# Fitting a nanobody to a receiver domain

The surface covered by this nanobody combines a helix, which mixes leucines with glutamates, with the nearby N-terminus and a short strand. It belongs to a cyclic-phosphate processing receiver domain-containing protein from Bacillales. Every structure described here is computed, and so is every judgment about binding; nothing has been measured.

Target sequence: MSLNVFLDDARPCPAGFTAARNFAECILLLEEFEVNVLSLDHDLGENKTGYDVAQWLVNHTRWPNEVFLHSSSLASRDKMYQLLVRHAPGHVTVHPGPIS

Starting nanobody: QVQLQESGGGLVQAGGSLRLSCTYSGQTSSLNIIGWFRQAPGKERETVATIRPRSGRTQYADAVKGRFTISRDNAKDTVYLEMNSLKPEDTAVYYCASVSRPEGGGYKINWGQGTQVTVSS

Predicted structure:
Amino acid sequence: MSLNVFLDDARPCPAGFTAARNFAECILLLEEFEVNVLSLDHDLGENKTGYDVAQWLVNHTRWPNEVFLHSSSLASRDKMYQLLVRHAPGHVTVHPGPIS
Amino acid sequence: QVQLQESGGGLVQAGGSLRLSCTYSGQTSSLNIIGWFRQAPGKERETVATIRPRSGRTQYADAVKGRFTISRDNAKDTVYLEMNSLKPEDTAVYYCASVSRPEGGGYKINWGQGTQVTVSS
């Protein structure tokens, strides 16, 4: 069974998604479930950010099928995008922006 | 909602053992995963061990493999973390957490209040 995960400390979670409200919650879901879509915010209201989740993906073999980036900061999205697209396995699609 | 209550924390000497308990209640039929996490001072919260209540499947962080055991008692709605060969590096607040899917909703993550484990050298 696969999940769609929305990493955001504050925004309402879209229909069909499971909310992760911080770094630890997101890692829990990535470790324990097959994740289909992961949508990342950058700022999480704590020391860890969505960039740290992106780095975690780079260091592990548990990639979602698709990654979206929904941070309102263009700079933050670009940083996460460049890291992810450089390291993503061939079957993984990394999108530079939010789910449309 | 699933409610979680941790207990069993305390002070123990290095090399010692301790057993943590997490009693869960509420809408437990929707419970998919329950587990233990820890947060040491100045560090981020990290996974220690998880169990899937239905299948009994377990997973462990590398740092605790061979020393810690997660288990479940269905009759008591309780998950245990048996911690052996404790090291000062295991000192942290230990949290119980659950992942559940309430009827008509998406998955929800719930956290307990935490219990302190201190391992003295």
């Amino acid at each position: 069974m696969s999940l769609n995960v929305f990493l955001d400390d504050a925004r309402p979670c879209p229909a069909g998604f499971t909310a992760a409200r911080n770094f630890a919650e997101c890692i829990l879901l990535l470790e324990e479930f097959e994740v289909n879509v992961l949508s990342l915010d950058h700022d999480l209201g704590e020391n860890k950010t969505g960039y740290d989740v992106a780095q975690w993906l780079v260091n592990h073999t548990r990639w979602p099928n698709e990654v979206f980036l929904h941070s309102s900061s263009l700079a933050s999205r670009d940083k996460m995008y460049q890291l992810l697209v450089r390291h993503a396995p061939g079957h993984v699609t990394v999108h530079p922006g939010p789910i449309s | 909602q699933v409610q979680l209550q941790e207990s069993g924390g305390g002070l123990v000497q290095a090399g010692g053992s301790l057993r943590l308990s997490c009693t869960y209640s509420g809408q437990t039929s929707s419970l998919n995963i329950i587990g233990w996490f820890r947060q040491a001072p100045g560090k981020e919260r990290e996974t220690v061990a998880t169990i899937r209540p239905r299948s009994g499947r377990t997973q462990y962080a590398d740092a605790v493999k061979g020393r810690f055991t997660i288990s479940r008692d269905n009759a008591k709605d309780t998950v245990y973390l048996e911690m052996n060969s404790l090291k000062p590096e295991d000192t942290a607040v230990y949290y119980c957490a659950s992942v559940s899917r309430p009827e008509g909703g998406g998955y929800k993550i719930n956290w307990g209040q935490g219990t302190q484990v201190t391992v003295s050298s």

Residues are numbered sequentially along each chain, without an antibody numbering scheme. Each step changes the parent, meaning the best design so far, and is compared with it. A change is carried forward only when it produces a new parent.

At the start, the binder's framework residues F37 and W111 lie against target L28 and E25, while binder T47, T50 and R52 hydrogen bond to target E31 and E32. Binder I33 in CDR1 and V99, Y107 and I109 in CDR3 supply nonpolar contacts, reaching from the helix across target F33 to the N-terminus.

## The binding loops around target E32 and F33

The first step, G105->N in CDR3, is predicted to leave binding about the same. Neither the glycine nor the asparagine makes a steady contact with the target, so the added amide has no apparent partner. The starting design remains the parent.

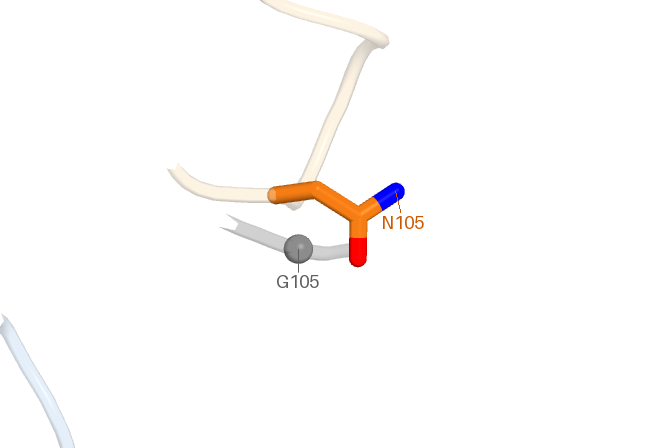
G105->N is shown with no target residue near enough to draw; in close-ups the old side chain is gray, the new one orange and target residues blue. Each close-up shows one of several predicted models, with close polar atoms joined by dashes; the text counts only contacts that most of the models share.

R52->Q in CDR2 is predicted to weaken binding. The arginine donates a hydrogen bond to the backbone of target E32, and with glutamine the complex cannot be placed reliably. Glutamine is also a donor, but it is shorter and uncharged, which probably suits this acidic end of the helix less well.

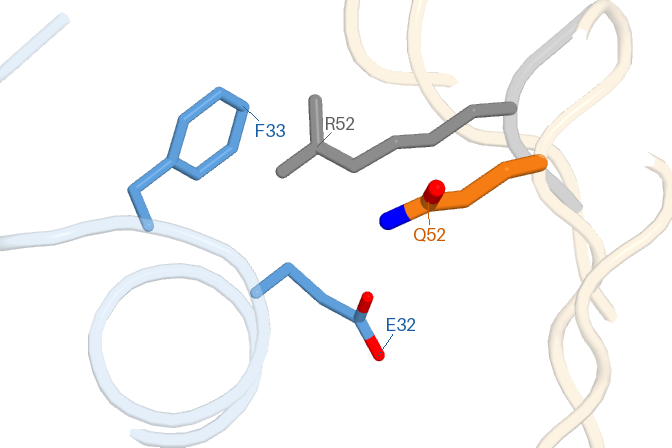
R52->Q is shown beside target E32 and F33.

With I33->W in CDR1, the nanobody is expected to be a much weaker binder. The isoleucine rests against target E32 and F33, whereas the tryptophan variant has no dependable binding geometry. A likely explanation is that the indole is too bulky for the space.

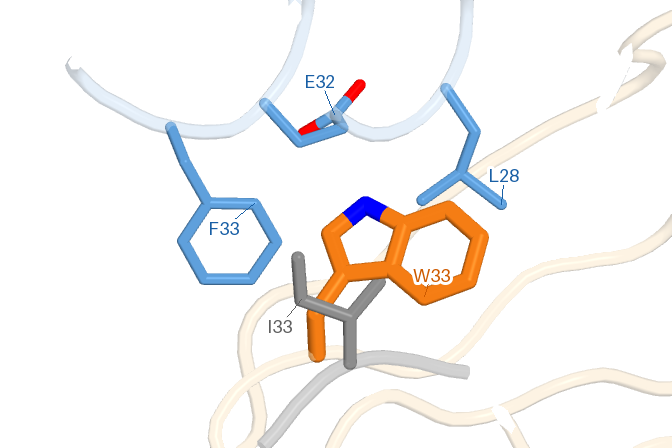
I33->W is shown with target L28, E32 and F33.

## CDR3 and the target's N-terminus

Y107->S is strongly disfavored by the calculation. The tyrosine covers target M1, L3, T18 and F33, and no convincing complex emerges once it is replaced. Serine is small and polar, so it presumably leaves this largely nonpolar patch uncovered.

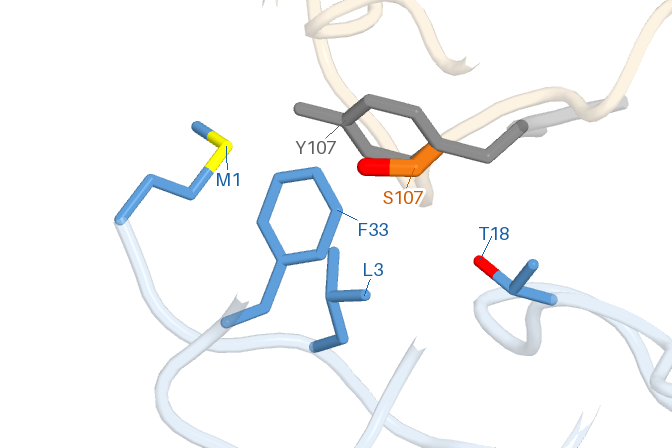
Y107->S is shown among target M1, L3, T18 and F33.

Y107->F makes little difference to predicted binding. Phenylalanine covers the same target residues and adds a backbone hydrogen bond to T18, while binder R101 settles against target M1. The tyrosine hydroxyl therefore seems dispensable, although removing it brings no advantage and the parent keeps Y107.

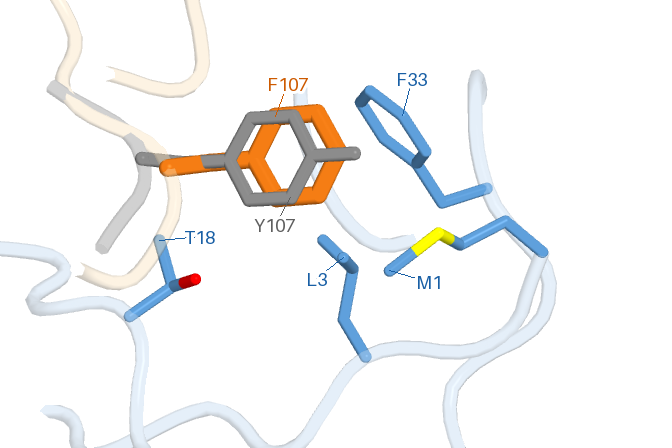
Y107->F is shown with target M1, L3, T18 and F33.

## CDR1 and CDR3 on either side of target F33

The paired CDR1 changes N32->L/I33->V are predicted to improve binding, and this design becomes the parent. Binder N32 has no steady contact, but leucine reaches target F33, and the smaller valine retains the contacts with target E32 and F33. Extra nonpolar cover for the aromatic ring is a plausible reason for the gain, though the step does not separate the two changes.

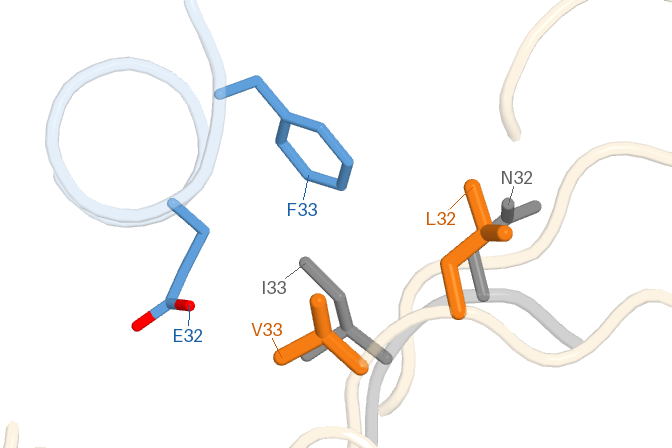
N32->L/I33->V is shown next to target E32 and F33.

L31->I/R101->P/G106->V is predicted to impair binding. Position 31 in CDR1 stays clear of the target, proline removes the arginine's faint contact with target M1, and the new CDR3 valine meets target F17 and T18. Elsewhere, binder T47 loses its hydrogen bond to target E31, and binder T50 stops packing against target E32. These shifts do not reveal which change is responsible.

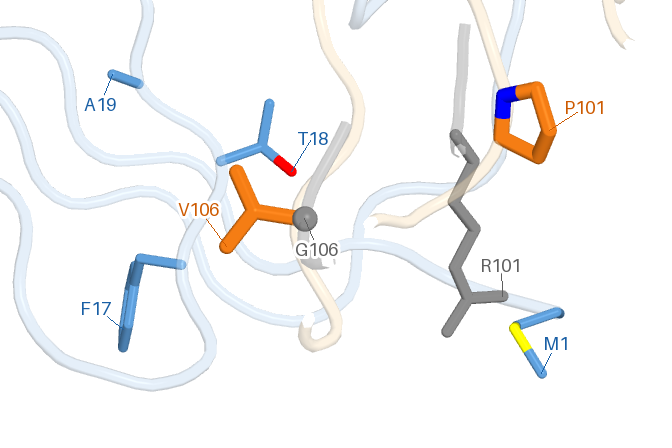
R101->P and G106->V are shown with target M1, F17, T18 and A19.

The calculation strongly disfavors V33->P/Y107->T. In the parent, the valine touches target E32 and F33 and the tyrosine touches target L3, T18 and F33; the variant's position on the target is uncertain. Threonine may fail to cover the patch, much as serine does, and proline may also distort CDR1.

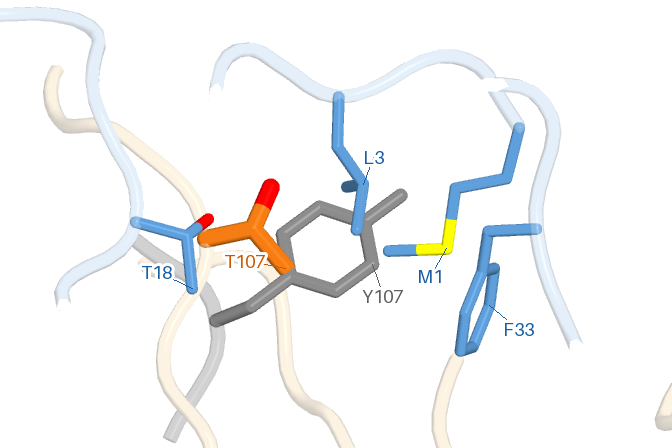
Y107->T is shown with target M1, L3, T18 and F33.

Y107->D/I109->T is predicted to weaken binding greatly. Both CDR3 changes make a packing residue smaller and more polar: Y107 lies on target L3, T18 and F33, and I109 on target E25 and L29. No reliable complex is found. Burying an aspartate against nonpolar groups is generally costly, but either change could contribute.

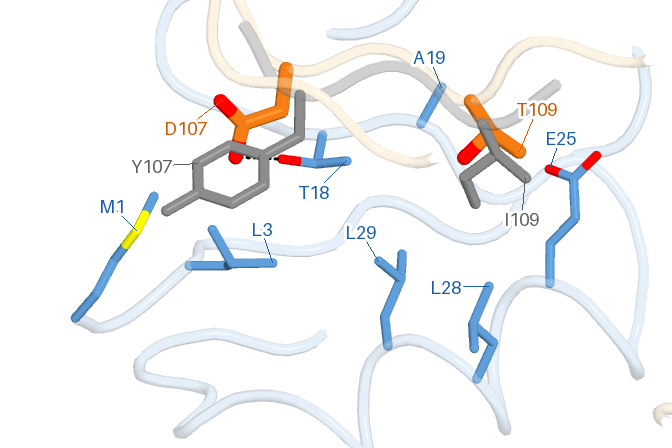
Y107->D/I109->T is shown with target residues including L3, T18, E25 and L29.

V33->Y/R57->L/I109->V is also expected to give a far weaker binder, and its contacts cannot be assigned with confidence. The step enlarges the side chain facing target E32 and F33, removes a CDR2 arginine that grazes target E32, and shortens the residue on target E25 and L29. Crowding at position 33 would agree with the tryptophan result, although the other changes cannot be excluded.

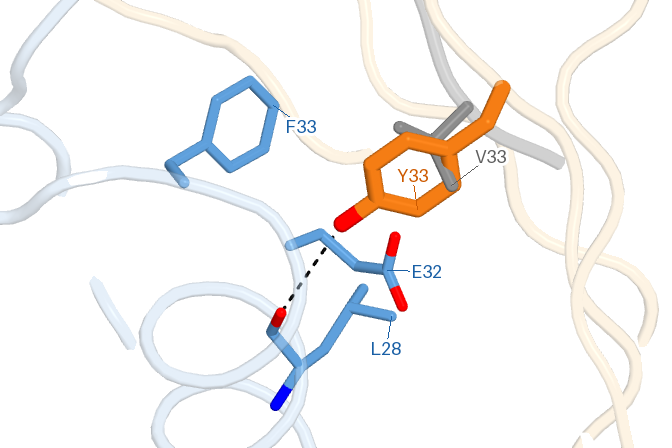
V33->Y is shown with target L28, E32 and F33.

## CDR3 along the target's strand and loops

G106->V alone is predicted to strengthen binding and gives the next parent. Where glycine makes no steady contact, valine lies against target G16 and F17, probably extending the buried surface. Framework residue E44 also gains contact with target E46 and N47, including a hydrogen bond to the N47 backbone.

Binder T47 again loses its bond to target E31, and binder T50 its packing on target E32, so those losses are evidently tolerable. The earlier setback with this valine more likely stems from L31->I, R101->P or their combination with it.

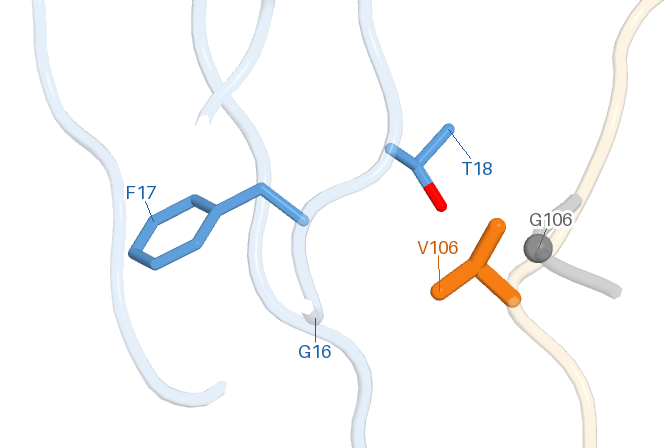
G106->V is shown beside target G16, F17 and T18.

L32->F/Y107->P leaves predicted binding essentially level, and the parent stands. Proline contacts target M1 and L3 and preserves the backbone hydrogen bond to T18 that the tyrosine now makes, but it no longer packs against T18 or F33. The CDR1 phenylalanine touches target F33, as leucine does, and reaches M1 too, perhaps compensating. In this setting, position 107 does not need an aromatic ring.

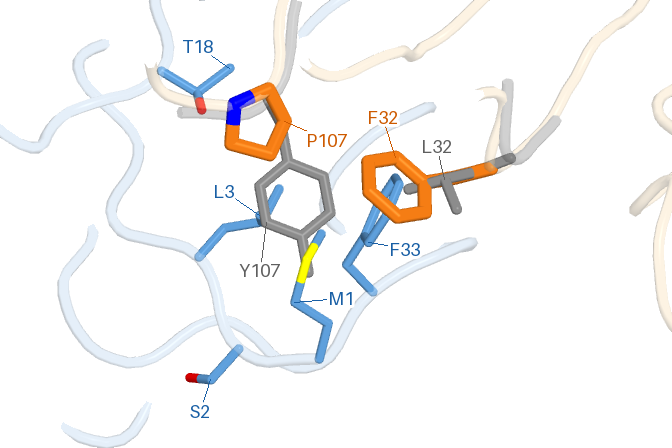
L32->F/Y107->P is shown with target M1, S2, L3, T18 and F33.

V33->I/R101->K is disfavored by the calculation. Isoleucine touches target E32 and F33 just as valine does, but lysine loses the arginine's contact with target M1, and binder V99 comes away from target L29. Both changes are conservative, and the cost could lie with either.

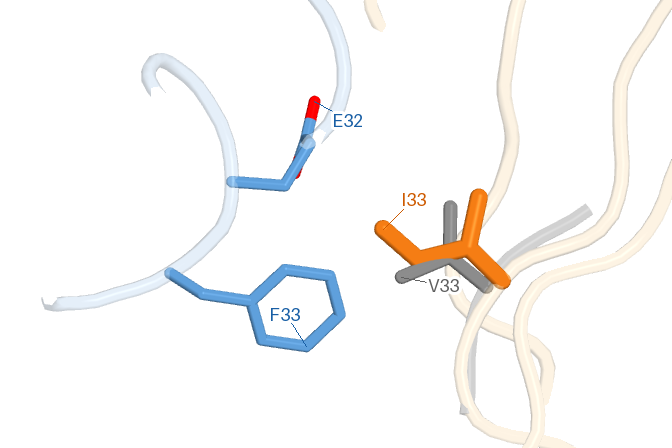
V33->I is shown with target E32 and F33.

R101->Q/V106->T/Y107->N is predicted to impair binding severely. Glutamine gives up target M1, while threonine stays on target G16 and F17 and adds a hydrogen bond to the F17 backbone. Asparagine keeps the contacts with target L3 and T18, including the backbone bond, but loses F33. The added hydrogen bond apparently cannot make up for a more polar loop that covers less of the target.

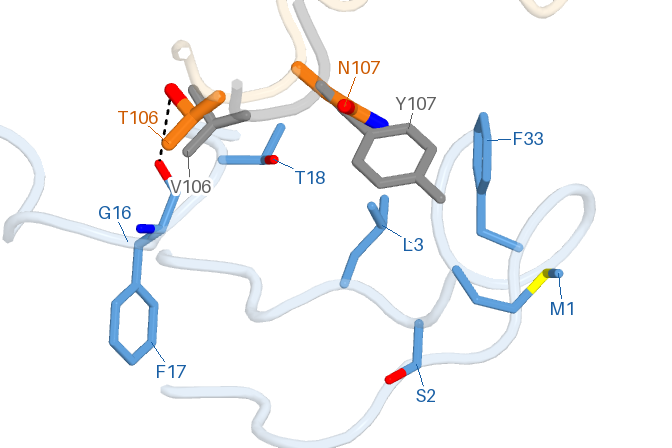
V106->T and Y107->N are shown with target residues including L3, G16, F17, T18 and F33.

P102->I/G104->P/G105->N is favored by the calculation and becomes the parent. None of the replaced CDR3 residues contacts the target steadily, and neither do I102 and P104, but N105 now hydrogen bonds to the backbone of target M1. Binder V99 loses contact with target L29, and binder Y107 stops packing on target T18 while keeping its backbone bond.

G105->N alone has no evident effect in the starting design. The neighboring changes, perhaps helped by V106, may shape the loop so that the asparagine finds a partner.

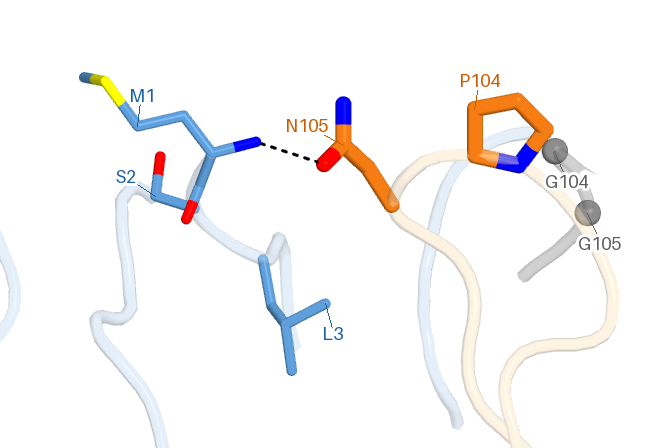
G104->P and G105->N are shown near target M1, S2 and L3, with the old binder laid onto the new pose.

L32->F/N105->D/Y107->D is expected to make a much weaker binder, with no trustworthy arrangement on the target. The step alters binder L32 on target F33, N105 at the target M1 backbone, and Y107 on target L3 and F33. Since F32 is tolerated in an earlier combination, the aspartates are the likelier cause. Their charged side chains can neither donate a hydrogen bond nor provide much nonpolar cover.

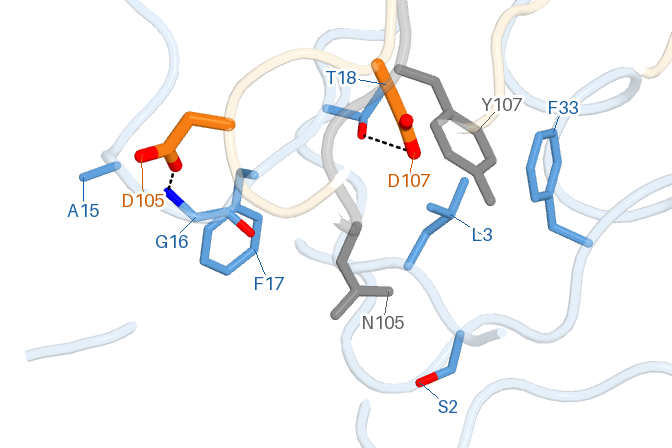
N105->D and Y107->D are shown with target residues including S2, L3, T18 and F33.

## CDR2 at the helix end, with CDR3 partners

T50->N/N105->E/Y107->L is predicted to bind about as well as the parent, which is retained. In CDR2, asparagine preserves the threonine's hydrogen bond to target E32. Glutamate loses the bond to target M1 and only brushes M1, L3, G16 and T18. Leucine keeps the contacts with target L3 and F33 and the backbone bond to T18, and both it and binder R101 now touch target M1. An aliphatic side chain thus seems adequate at position 107, and the N105 bond is not indispensable here.

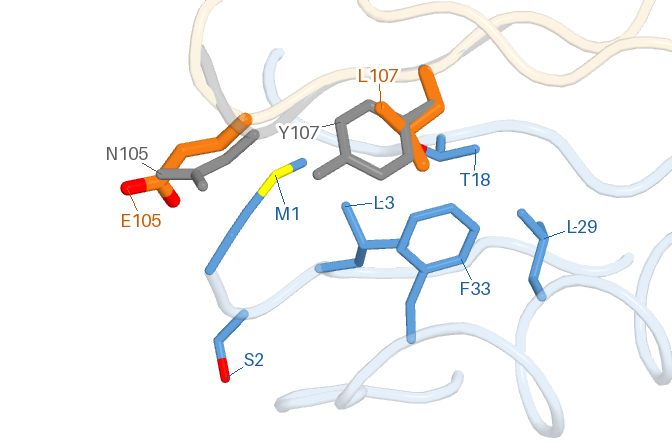
N105->E and Y107->L are shown with target M1, S2, L3, T18, L29 and F33.

R52->Y/V106->A is predicted to weaken binding sharply. In this parent, the arginine forms both a salt bridge with target E32 and a hydrogen bond to its backbone, while the valine rests on target G16. The variant yields no well-defined complex. Losing the positive charge fits the earlier glutamine result, and trimming the valine may add to the cost.

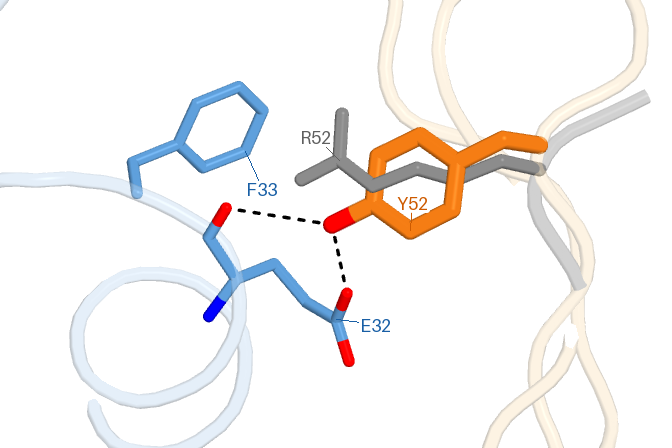
R52->Y is shown beside target E32 and F33.

T50->A is predicted to impair binding. Alanine cannot make the threonine's hydrogen bond and only grazes target E32. Binder R57 gains a salt bridge with that glutamate and binder F37 reaches target A24, but these do not appear to compensate. Together with the tolerated asparagine, this suggests that position 50 needs a hydrogen bond donor.

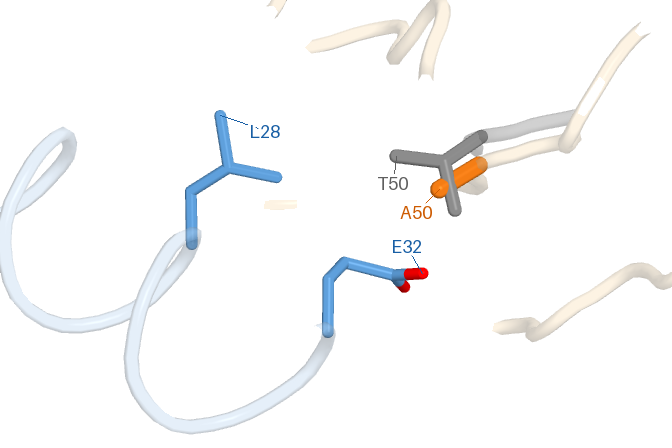
T50->A is shown with target L28 and E32.

## The complete interface

The best design overall carries N32->L/I33->V/P102->I/G104->P/G105->N/G106->V. It is expected to be a much stronger binder than the starting nanobody, and its interface is modelled with confidence.

Final nanobody: QVQLQESGGGLVQAGGSLRLSCTYSGQTSSLLVIGWFRQAPGKERETVATIRPRSGRTQYADAVKGRFTISRDNAKDTVYLEMNSLKPEDTAVYYCASVSRIEPNVYKINWGQGTQVTVSS

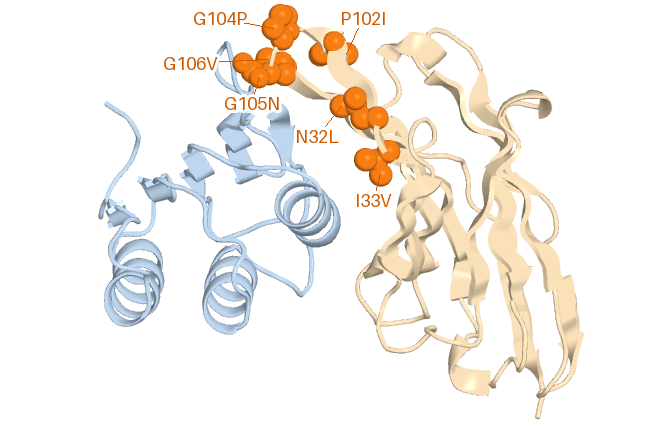
The final complex is shown with the target in pale blue, the binder in pale orange and the side chains that differ from the start as orange spheres.

The predictions favor nonpolar cover around target F33 and L3, supplied by binder L32, V33, V99 and Y107. Position 33 suits a compact branched side chain, and designs with a large aromatic or proline there fare badly. Position 107 accepts tyrosine or phenylalanine and, alongside other changes, leucine or proline. Every design with serine, threonine, asparagine or aspartate there is strongly disfavored.

At target E32, the predictions favor polar partners: arginine at binder position 52 and a donor such as threonine at 50. Removing either is best avoided. Binder F37, I109 and W111 cover the rest of the helix at target E25, L28 and L29, although none is tested alone.

At the edge of the site, the predictions favor valine at binder position 106 against target G16, and a CDR3 containing I102, P104 and N105, which reaches the target M1 backbone. Binder R101 is prudently kept, since every design replacing it is disfavored, though always in company with other changes.